Antibody Fv substitutions against a glutaredoxin domain-containing protein

The target is a eukaryotic glutaredoxin domain-containing protein.

Target sequence: MEAAQKKAQALIDENAVMIFSKSYCPYCRDAKSVFSTRDVKYKAVELNQMDDGDDIQDALQKMTGQRTVPNIFIGGTHIGGSSDLNNVVSSGKDGKSIDVLLKEAGAL

Starting Fv, with heavy and light chains each numbered sequentially: VH: EVQLVQSGAEVKKPGSSVKVSCKASGYTPKYSVSHWVRQAPGQGLEWIGEIYLNDDDTNYNQKFKDRATLTVDKSTSTAYMELSSLRSEDTAVYYCARRDWEEDKEVDMAIWGQGTLVTVSS VL: DIQMTQSPSSVSASVGDRVTITCKASQGVNRDYAWYQQKPGKSPKLLIYAANNLQSGVPSRFSDSGSGTDFTLTISSLQPEDFATYFCQQLYGNVYTFGGGTKVEIK

Modelled complex:
């Protein structure tokens, strides 16, 4: 059991919106703007600026199948990357609009 | 294949400005970041700044913040770097480089222009 | 700014030699660094990015090792086309600083 997996899961559980990010990634900046333009509080960690960033990325791949950033969670539910988030904005997820997902997570 | 072609060499007087162009040919992904780097004669590489093509956001090395201006003309796929208040120590080859971002890929500054010599002399 | 200290500033070597170039960052940069090759009169060419990722078309004789603050580029068997200047660059901070360069010269 990796300490990085425990840390990643804690971040996911503790935050209504969690974004695993790299500071130089324009797709990560785009994902953040989806929430900021809605006045939604989100947590982002910049994996490129953390000593255990690579270990966290590896853990996320094991947990979700996705190693790439942005790696986005709403209410503990894995949303995916930037294109997945855009699909949720346009078409929802599991029959729920993004606003419903955010309300259920406690972010709205 | 993507190529970056820069404008020709320039000779400038102290106190003037220079604007170097960098035209891209070939495919440009949704997110591309244009970088500018210079190299004085016999010296190493010095990062000047970057501009994000999707939103025109800029980030500058603090050394150049007050004198450098980065812009992009998306209709011609051309990036520009303007450096004002030139001094003799600004004599260098100026490179543009492009960092292309595609979802699901880690990327880098793999595409470089040929360089533009700017000579500042009295 | 994160300082990148590169050593040696130059090295004289023969074809077939193993060449090692080191780069030291003033703080930890994880895997967020790159190595470039530059020949006289040419623009830099990316060799290695994000630790141990060889750019397409770069020969396998180029490798990298290290973590945190200390990084090493190795050319396992120097070839005639490898005589050039090599630079490291960190991509961790907000200003993407380069090392001072290492010139690899024919002995």
């Amino acid at each position: 059991m990796e300490a990085a997996q425990k840390k990643a899961q804690a971040l996911i559980d503790e935050n209504a919106v969690m974004i695993f990010s790299k500071s130089y990634c324009p797709y990560c900046r785009d994902a953040k703007s989806v929430f900021s333009t809605r006045d939604v509080k989100y947590k982002a960690v910049e994996l490129n600026q953390m000593d255990d960033g690579d270990d966290i990325q590896d853990a996320l791949q094991k947990m979700t199948g996705q190693r790439t950033v942005p790696n986005i969670f709403i209410g503990g539910t894995h949303i995916g990357g930037s294109s997945d988030l855009n699909n949720v904005v346009s078409s929802g997820k599991d029959g729920k609009s993004i606003d419903v997902l955010l309300k259920e997570a406690g972010a709205l | 294949e993507v190529q970056l072609v820069q404008s020709g060499a320039e000779v400038k007087k102290p106190g003037s400005s220079v604007k170097v162009s960098c035209k891209a040919s070939g495919y440009t992904p949704k997110y591309s970041v244009s970088h500018w780097v210079r190299q004085a004669p016999g010296q190493g590489l010095e990062w000047i700044g970057e501009i994000y093509l999707n939103d025109d956001d800029t980030n500058y090395n603090q050394k150049f913040k007050d004198r450098a201006t980065l812009t992009v003309d998306k209709s011609t796929s051309t990036a520009y770097m303007e450096l004002s208040s030139l001094r003799s120590e600004d004599t260098a080859v100026y490179y543009c480089a492009r960092r292309d971002w595609e979802e699901d890929k880690e990327v880098d500054m793999a595409i470089w222009g040929q360089g533009t010599l700017v000579t500042v002399s009295s | 700014d994160i300082q990148m200290t590169q050593s040696p500033s130059s090295v004289s070597a023969s074809v077939g030699d193993r060449v090692t170039i080191t780069c030291k960052a003033s703080q930890g940069v994880n895997r967020d660094y790159a190595w470039y090759q530059q020949k006289p009169g040419k623009s830099p060419k990316l060799l290695i990015y994000a630790a141990n990722n060889l750019q397409s078309g770069v020969p396998s004789r180029f490798s990298d090792s290290g973590s945190g603050t200390d990084f090493t580029l190795t050319i396992s068997s120097l070839q005639p086309e490898d005589f050039a200047t090599y630079f490291c660059q960190q991509l961790y901070g907000n200003v993407y600083t380069f090392g001072g360069g290492t010139k690899v010269e024919i002995k």

All structures and outcomes here are computed rather than measured, so read every effect on binding as a prediction.

Round 1. Heavy Tyr31 rests against target Pro26, Tyr27 and Asp30 and hydrogen-bonds to Asp30, while light Asp32 hydrogen-bonds to target Tyr24 and touches Asn48. What happens with heavy Y31W and light D32K? Prediction: The pair impairs binding, and the starting design remains the incumbent. The variant cannot be placed reliably on the target, so its contacts are unknown.

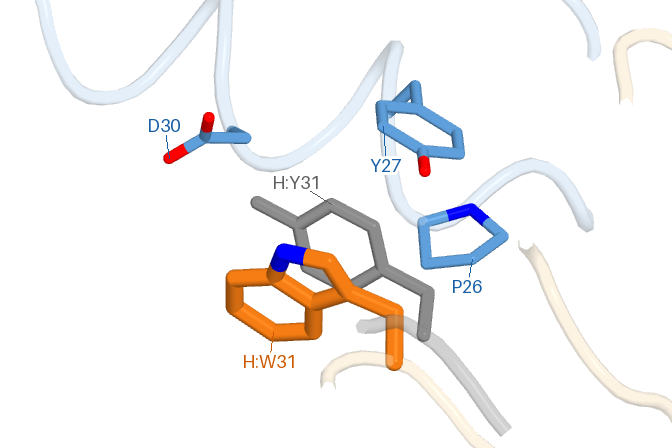
Heavy Y31W overlaid on the earlier pose, with the old side chain gray, the new one orange and target Pro26, Tyr27 and Asp30 blue. Throughout, dashed lines are the polar contacts of just the one model drawn; the text counts only contacts that most of the models share.

Round 2. What does heavy Y31W do alone, replacing the same tyrosine beside target Pro26, Tyr27 and Asp30? Prediction: It is harmful, and again the bound arrangement is uncertain. Tryptophan may be too bulky for this site.

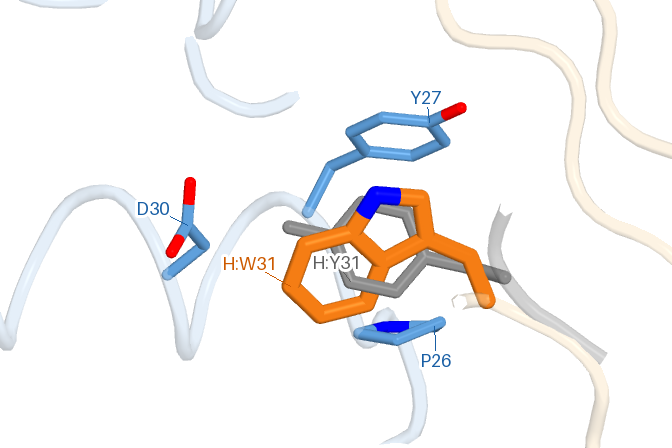
Heavy Y31W with target Pro26, Tyr27 and Asp30.

Round 3. What if heavy Y31R replaces that tyrosine while heavy D104Y replaces an aspartate that grazes target Thr68? Prediction: This variant is expected to bind more weakly, and it has no dependable placement. Arginine could in principle pair with target Asp30 but may fit less well than a ring, although the other substitution could also be responsible.

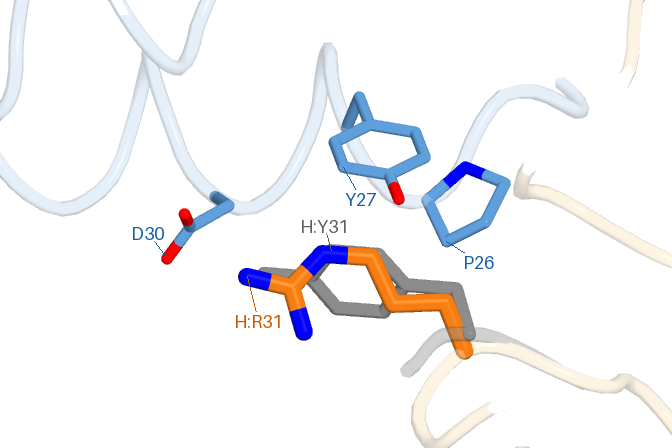
Heavy Y31R overlaid on the earlier pose, with target Pro26, Tyr27 and Asp30.

Round 4. How do heavy Y31F and D104S fare at those same positions, next to target Asp30 and Thr68 respectively? Prediction: Together they are neutral, and the incumbent stays. The tyrosine's ring may matter more than its hydroxyl, but there is no trustworthy model of the complex to support this.

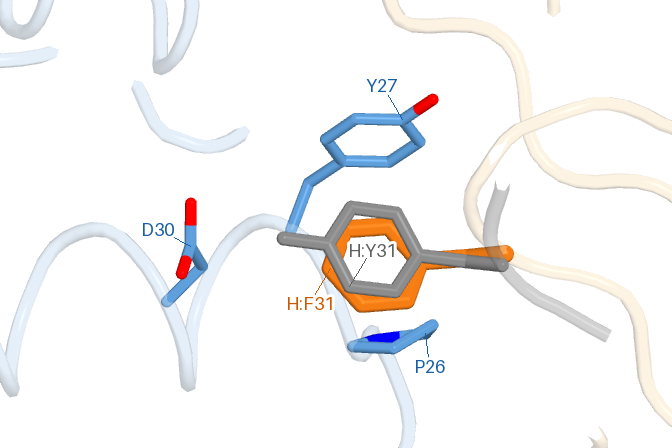
Heavy Y31F with target Pro26, Tyr27 and Asp30.

Round 5. Heavy Glu103 lies against target Tyr27 and hydrogen-bonds to the Ser82 and Ser83 backbone and the Ser83 side chain. Light Arg31 forms a salt bridge with target Asp54. What follows from heavy E103W and light R31N? Prediction: The combination is deleterious, and its position on the target is unresolved. Losing either the carboxylate that accepts hydrogen bonds from the serines or the charge facing Asp54 is a plausible cause.

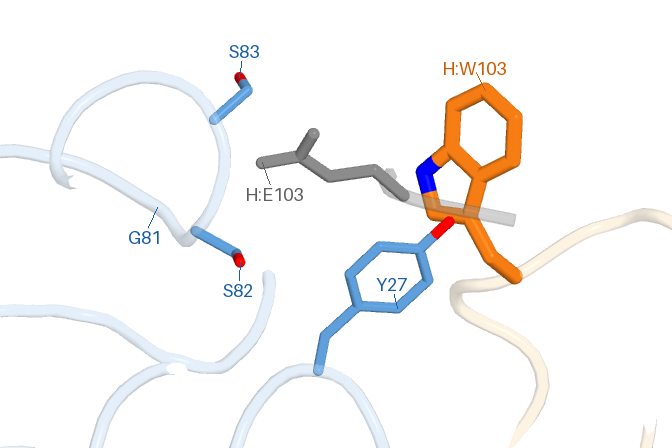
Heavy E103W overlaid on the earlier pose, with target Tyr27, Gly81, Ser82 and Ser83.

Round 6. Light Asn94 makes no lasting contact with the target. What is the effect of light N94G? Prediction: It is harmless, but is not carried forward. Glycine also stays clear of the target, which may explain why little changes, though light Asp32 now leans against target Tyr24.

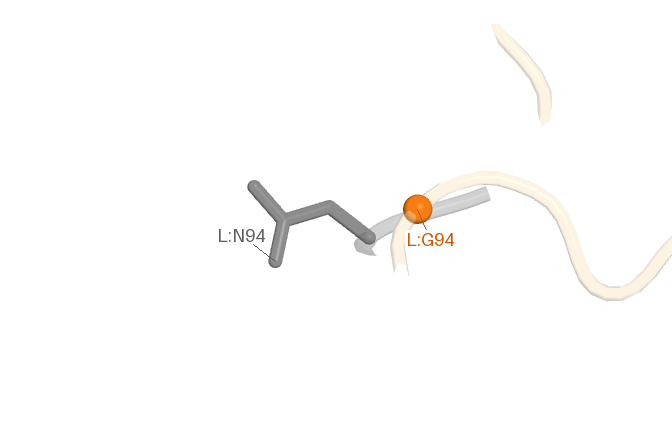
Light N94G, with no target residue near enough to show.

Round 7. What about light G93N, at a neighboring glycine that also lacks a stable contact? Prediction: The effect is neutral, and the incumbent stands. The new asparagine brushes target Gln49, light Asn94 hydrogen-bonds to target Ser23, and light Tyr96 meets target Tyr24. These added contacts bring no evident gain.

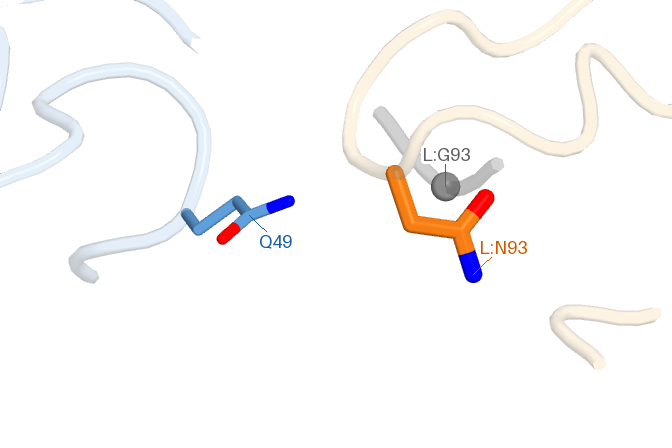
Light G93N with target Gln49.

Round 8. Heavy Asp104 skims target Thr68, and light Asn30 hydrogen-bonds to the backbone of target Met50. What do heavy D104N and light N30H do? Prediction: Modelled binding is essentially unchanged, and neither is kept. Heavy Asn104 hydrogen-bonds to Thr68, while light His30 preserves the Met50 bond and reaches target Asp51. Light Asp32 loses touch with target Asn48, so gains and losses may cancel.

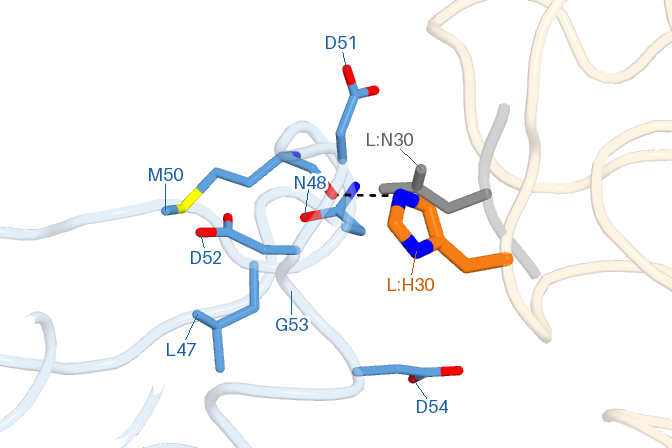
Light N30H with nearby target residues, including Asn48, Met50 and Asp51.

Round 9. Light Leu91 makes only glancing contact with target Tyr24 and Asn48. How does light L91H compare? Prediction: It is expected to boost binding greatly, and the variant becomes the incumbent. Light His91 and Asp32 both settle against target Tyr24. Light Asp32 also gains a hydrogen bond to target Asn48, light Asn94 gains one to the target Ser23 backbone, and light Arg31 is no longer near the like charge of target Arg67. The flat, polar ring probably suits Tyr24 better than leucine does and helps seat the surrounding loops.

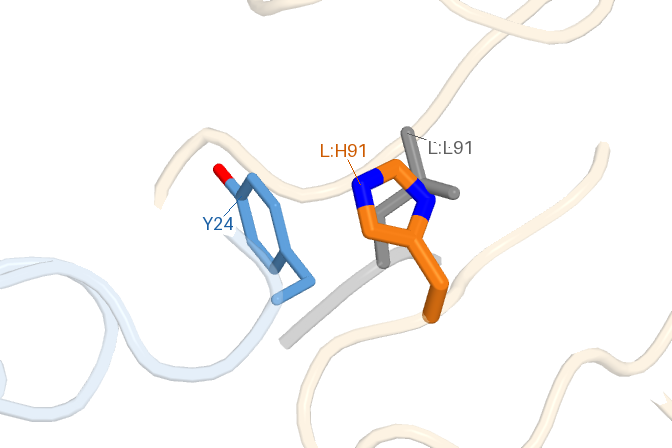
Light L91H with target Tyr24.

Round 10. Heavy Trp101 covers target Tyr24, Cys25, Pro26 and Tyr27, and its backbone hydrogen-bonds to Tyr27. Heavy Val107 has no persistent target contact. What comes of heavy W101F and V107T? Prediction: The pair is beneficial, and both join the incumbent. Heavy Phe101 still contacts Tyr24, Pro26 and Tyr27, while heavy Thr107 stays off the target. Heavy Tyr52 now touches target Tyr24 and bonds to its backbone, although light-chain hydrogen bonds to target Asn48 are lost and light Arg31 again nears target Arg67. The smaller ring may let heavy Tyr52 approach, but neither substitution is tested alone.

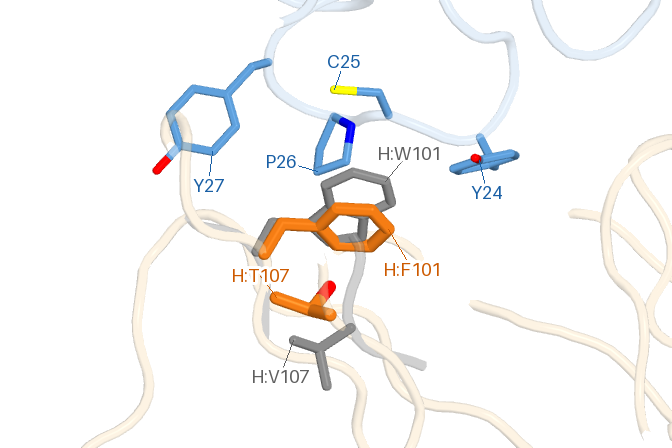
Heavy W101F and V107T with target Tyr24, Cys25, Pro26 and Tyr27.

Round 11. Light Asn94 now hydrogen-bonds to target Ser23 and Gln49, whereas heavy Asp108 has no regular partner on the target. What is the result of heavy D108A with light N94D? Prediction: They diminish computed binding and are dropped. Neither new residue engages the target, and light His91 loses its contact with target Tyr24. The added charge may unsettle this light-chain loop, though heavy D108A could act indirectly.

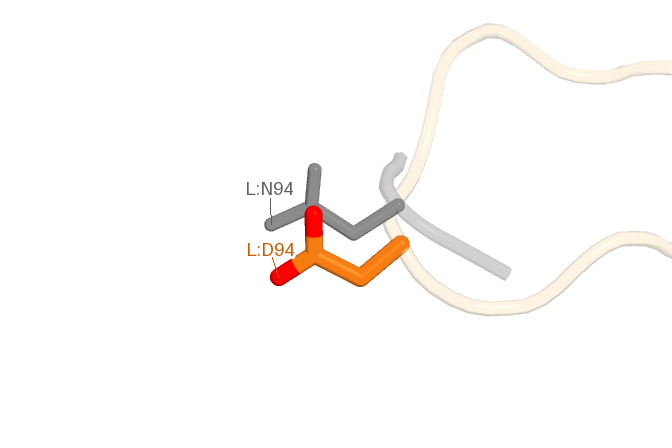
Light N94D, with the old binder overlaid on the new pose and no target residue near enough to show.

Round 12. Heavy Val33 just reaches target Pro26, and light Ala51 makes no sustained contact. Where do heavy V33S and light A51G lead? Prediction: They are harmful, so the incumbent holds. Neither new residue contacts the target steadily. Heavy Asn54 loses its hydrogen bonds to target Asp30 and the Pro26 backbone, and heavy Phe101 parts from target Tyr27. The valine may help to position these neighbors.

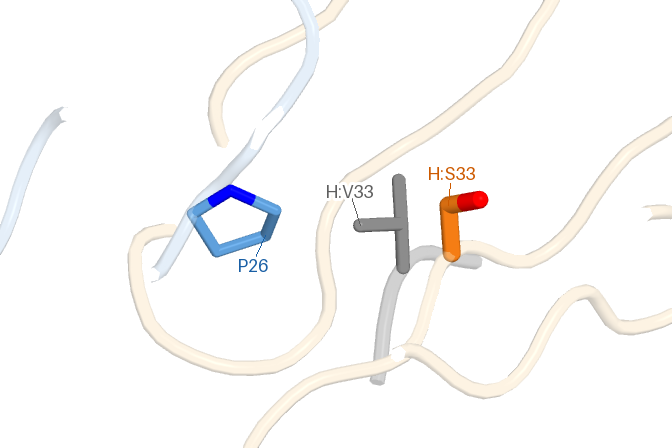
Heavy V33S with target Pro26.

Round 13. Heavy Tyr31 and Phe101 share target Pro26 and Tyr27, with the former also bonding to target Asp30 and the latter touching target Tyr24. What happens with heavy Y31F and F101L? Prediction: The variant is expected to bind far more weakly, and no reliable bound structure emerges. Since Y31F is tolerated in round 4, suspicion falls on the lost ring at heavy 101, but the accompanying residues differ between the rounds.

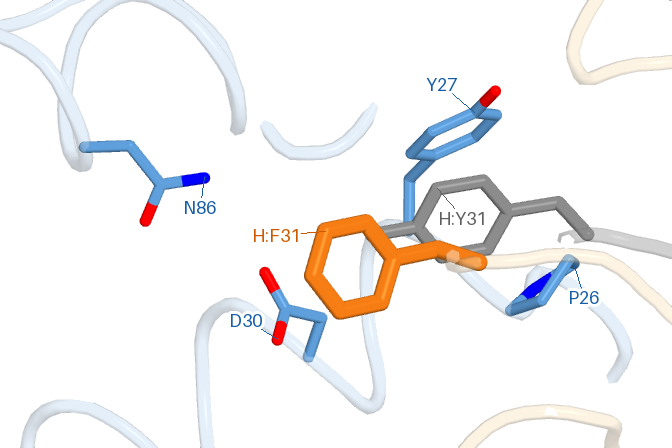
Heavy Y31F with target Pro26, Tyr27, Asp30 and Asn86.

Round 14. What if heavy V33S, at the valine grazing target Pro26, is paired with heavy D108A, at an aspartate that stays off the target? Prediction: This pairing is deleterious and is set aside. Neither new residue holds a contact, and although light Asn30 gains a hydrogen bond to the target Leu47 backbone, heavy Asn54 and Phe101 suffer the same losses as in round 12. The repetition points toward V33S without isolating it.

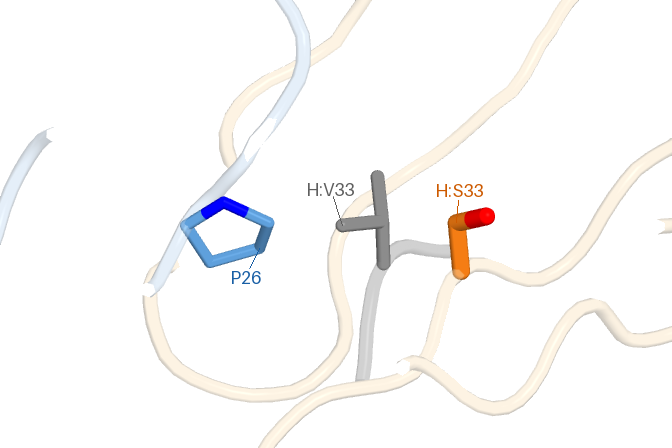
Heavy V33S with target Pro26.

Round 15. Heavy Asn54 hydrogen-bonds to target Asp30 and the Pro26 backbone. Light Tyr92 lies along target Asn48 and Gln49, bonding to Asn48 and the Met50 backbone. How do heavy N54R and light Y92S fare? Prediction: They improve modelled binding and enter the incumbent. Heavy Arg54 forms a salt bridge with Asp30. Light Ser92 gives up the ring's packing but keeps the bond from its own backbone to Asn48 and adds one to that residue's backbone. Target Arg29 loses its salt bridge with heavy Asp55 and gains a hydrogen bond with heavy Tyr52. The new charge pair is a plausible contributor, though the two substitutions' effects cannot be separated.

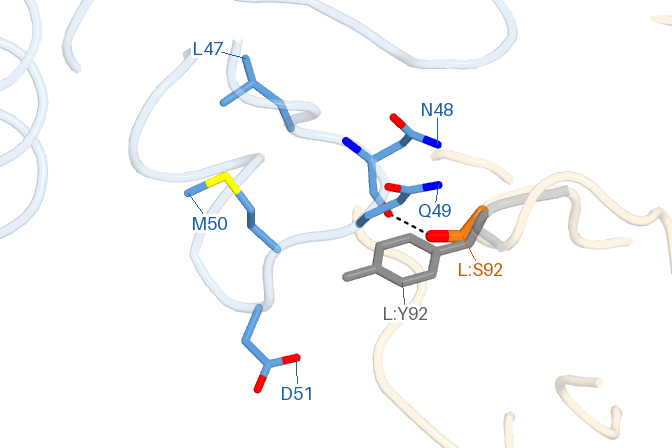
Light Y92S with target Leu47, Asn48, Gln49, Met50 and Asp51.

Round 16. Heavy Glu102 lightly touches target Tyr27, while light Arg31 forms salt bridges with target Asp54 and Asp58, close to Arg67. What do heavy E102Y and light R31Y bring? Prediction: They are harmful, and the incumbent is retained. Heavy Tyr102 still only brushes Tyr27. Light Tyr31 contacts all three charged target residues and hydrogen-bonds to both aspartates, but this probably fails to make up for the salt bridges.

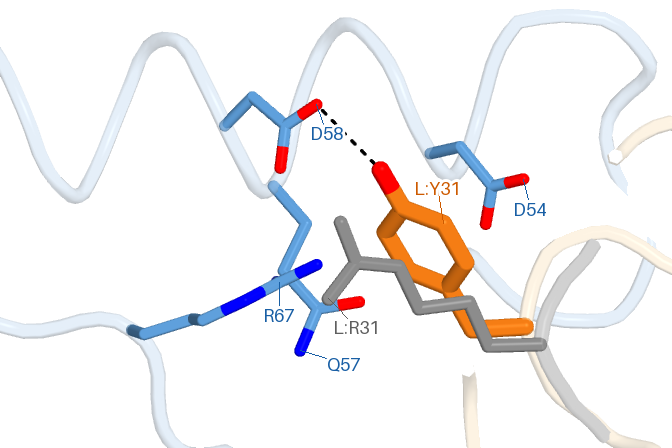
Light R31Y with target Asp54, Gln57, Asp58 and Arg67.

The best design overall is that of round 15, carrying heavy N54R, W101F and V107T with light L91H and Y92S. It is predicted to bind far more tightly than the start, and its interface is modelled with confidence.

Final sequence: VH: EVQLVQSGAEVKKPGSSVKVSCKASGYTPKYSVSHWVRQAPGQGLEWIGEIYLRDDDTNYNQKFKDRATLTVDKSTSTAYMELSSLRSEDTAVYYCARRDFEEDKETDMAIWGQGTLVTVSS VL: DIQMTQSPSSVSASVGDRVTITCKASQGVNRDYAWYQQKPGKSPKLLIYAANNLQSGVPSRFSDSGSGTDFTLTISSLQPEDFATYFCQQHSGNVYTFGGGTKVEIK

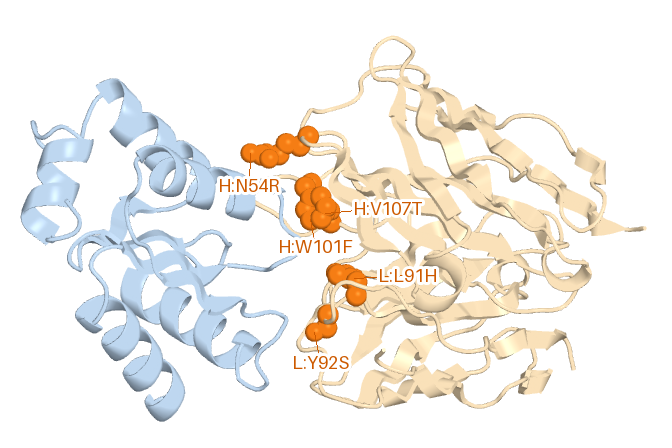
The final complex, with the target pale blue, the binder pale orange and side chains that differ from the start as orange spheres.

What does this target want from a binder? The predictions favor modestly sized aromatic rings around target Tyr24, Pro26 and Tyr27, supplied by heavy Tyr31, Tyr52 and Phe101 and by light His91, the only substitution to yield a gain on its own. Around that core they favor complementary charges: heavy Arg54 for target Asp30, heavy Asp57 for target Arg29, heavy Glu106 and light Asp32 for target Lys22, and light Arg31 for target Asp54 and Asp58. Hydrogen-bonding residues complete the interface, with heavy Glu103 at target Ser82 and Ser83, light Asn30 and Ser92 along the target backbone around Asn48, and light Asn94 at target Ser23.

The predictions argue against tryptophan at heavy 31. With less certainty, because the substitutions come in pairs, they also disfavor arginine there, leucine at heavy 101, serine at heavy 33, aspartate at light 94, and removing or reversing the charges of heavy Glu103, heavy Asp108, light Arg31 or light Asp32. Extra contacts at the rim do not by themselves ensure tighter predicted binding.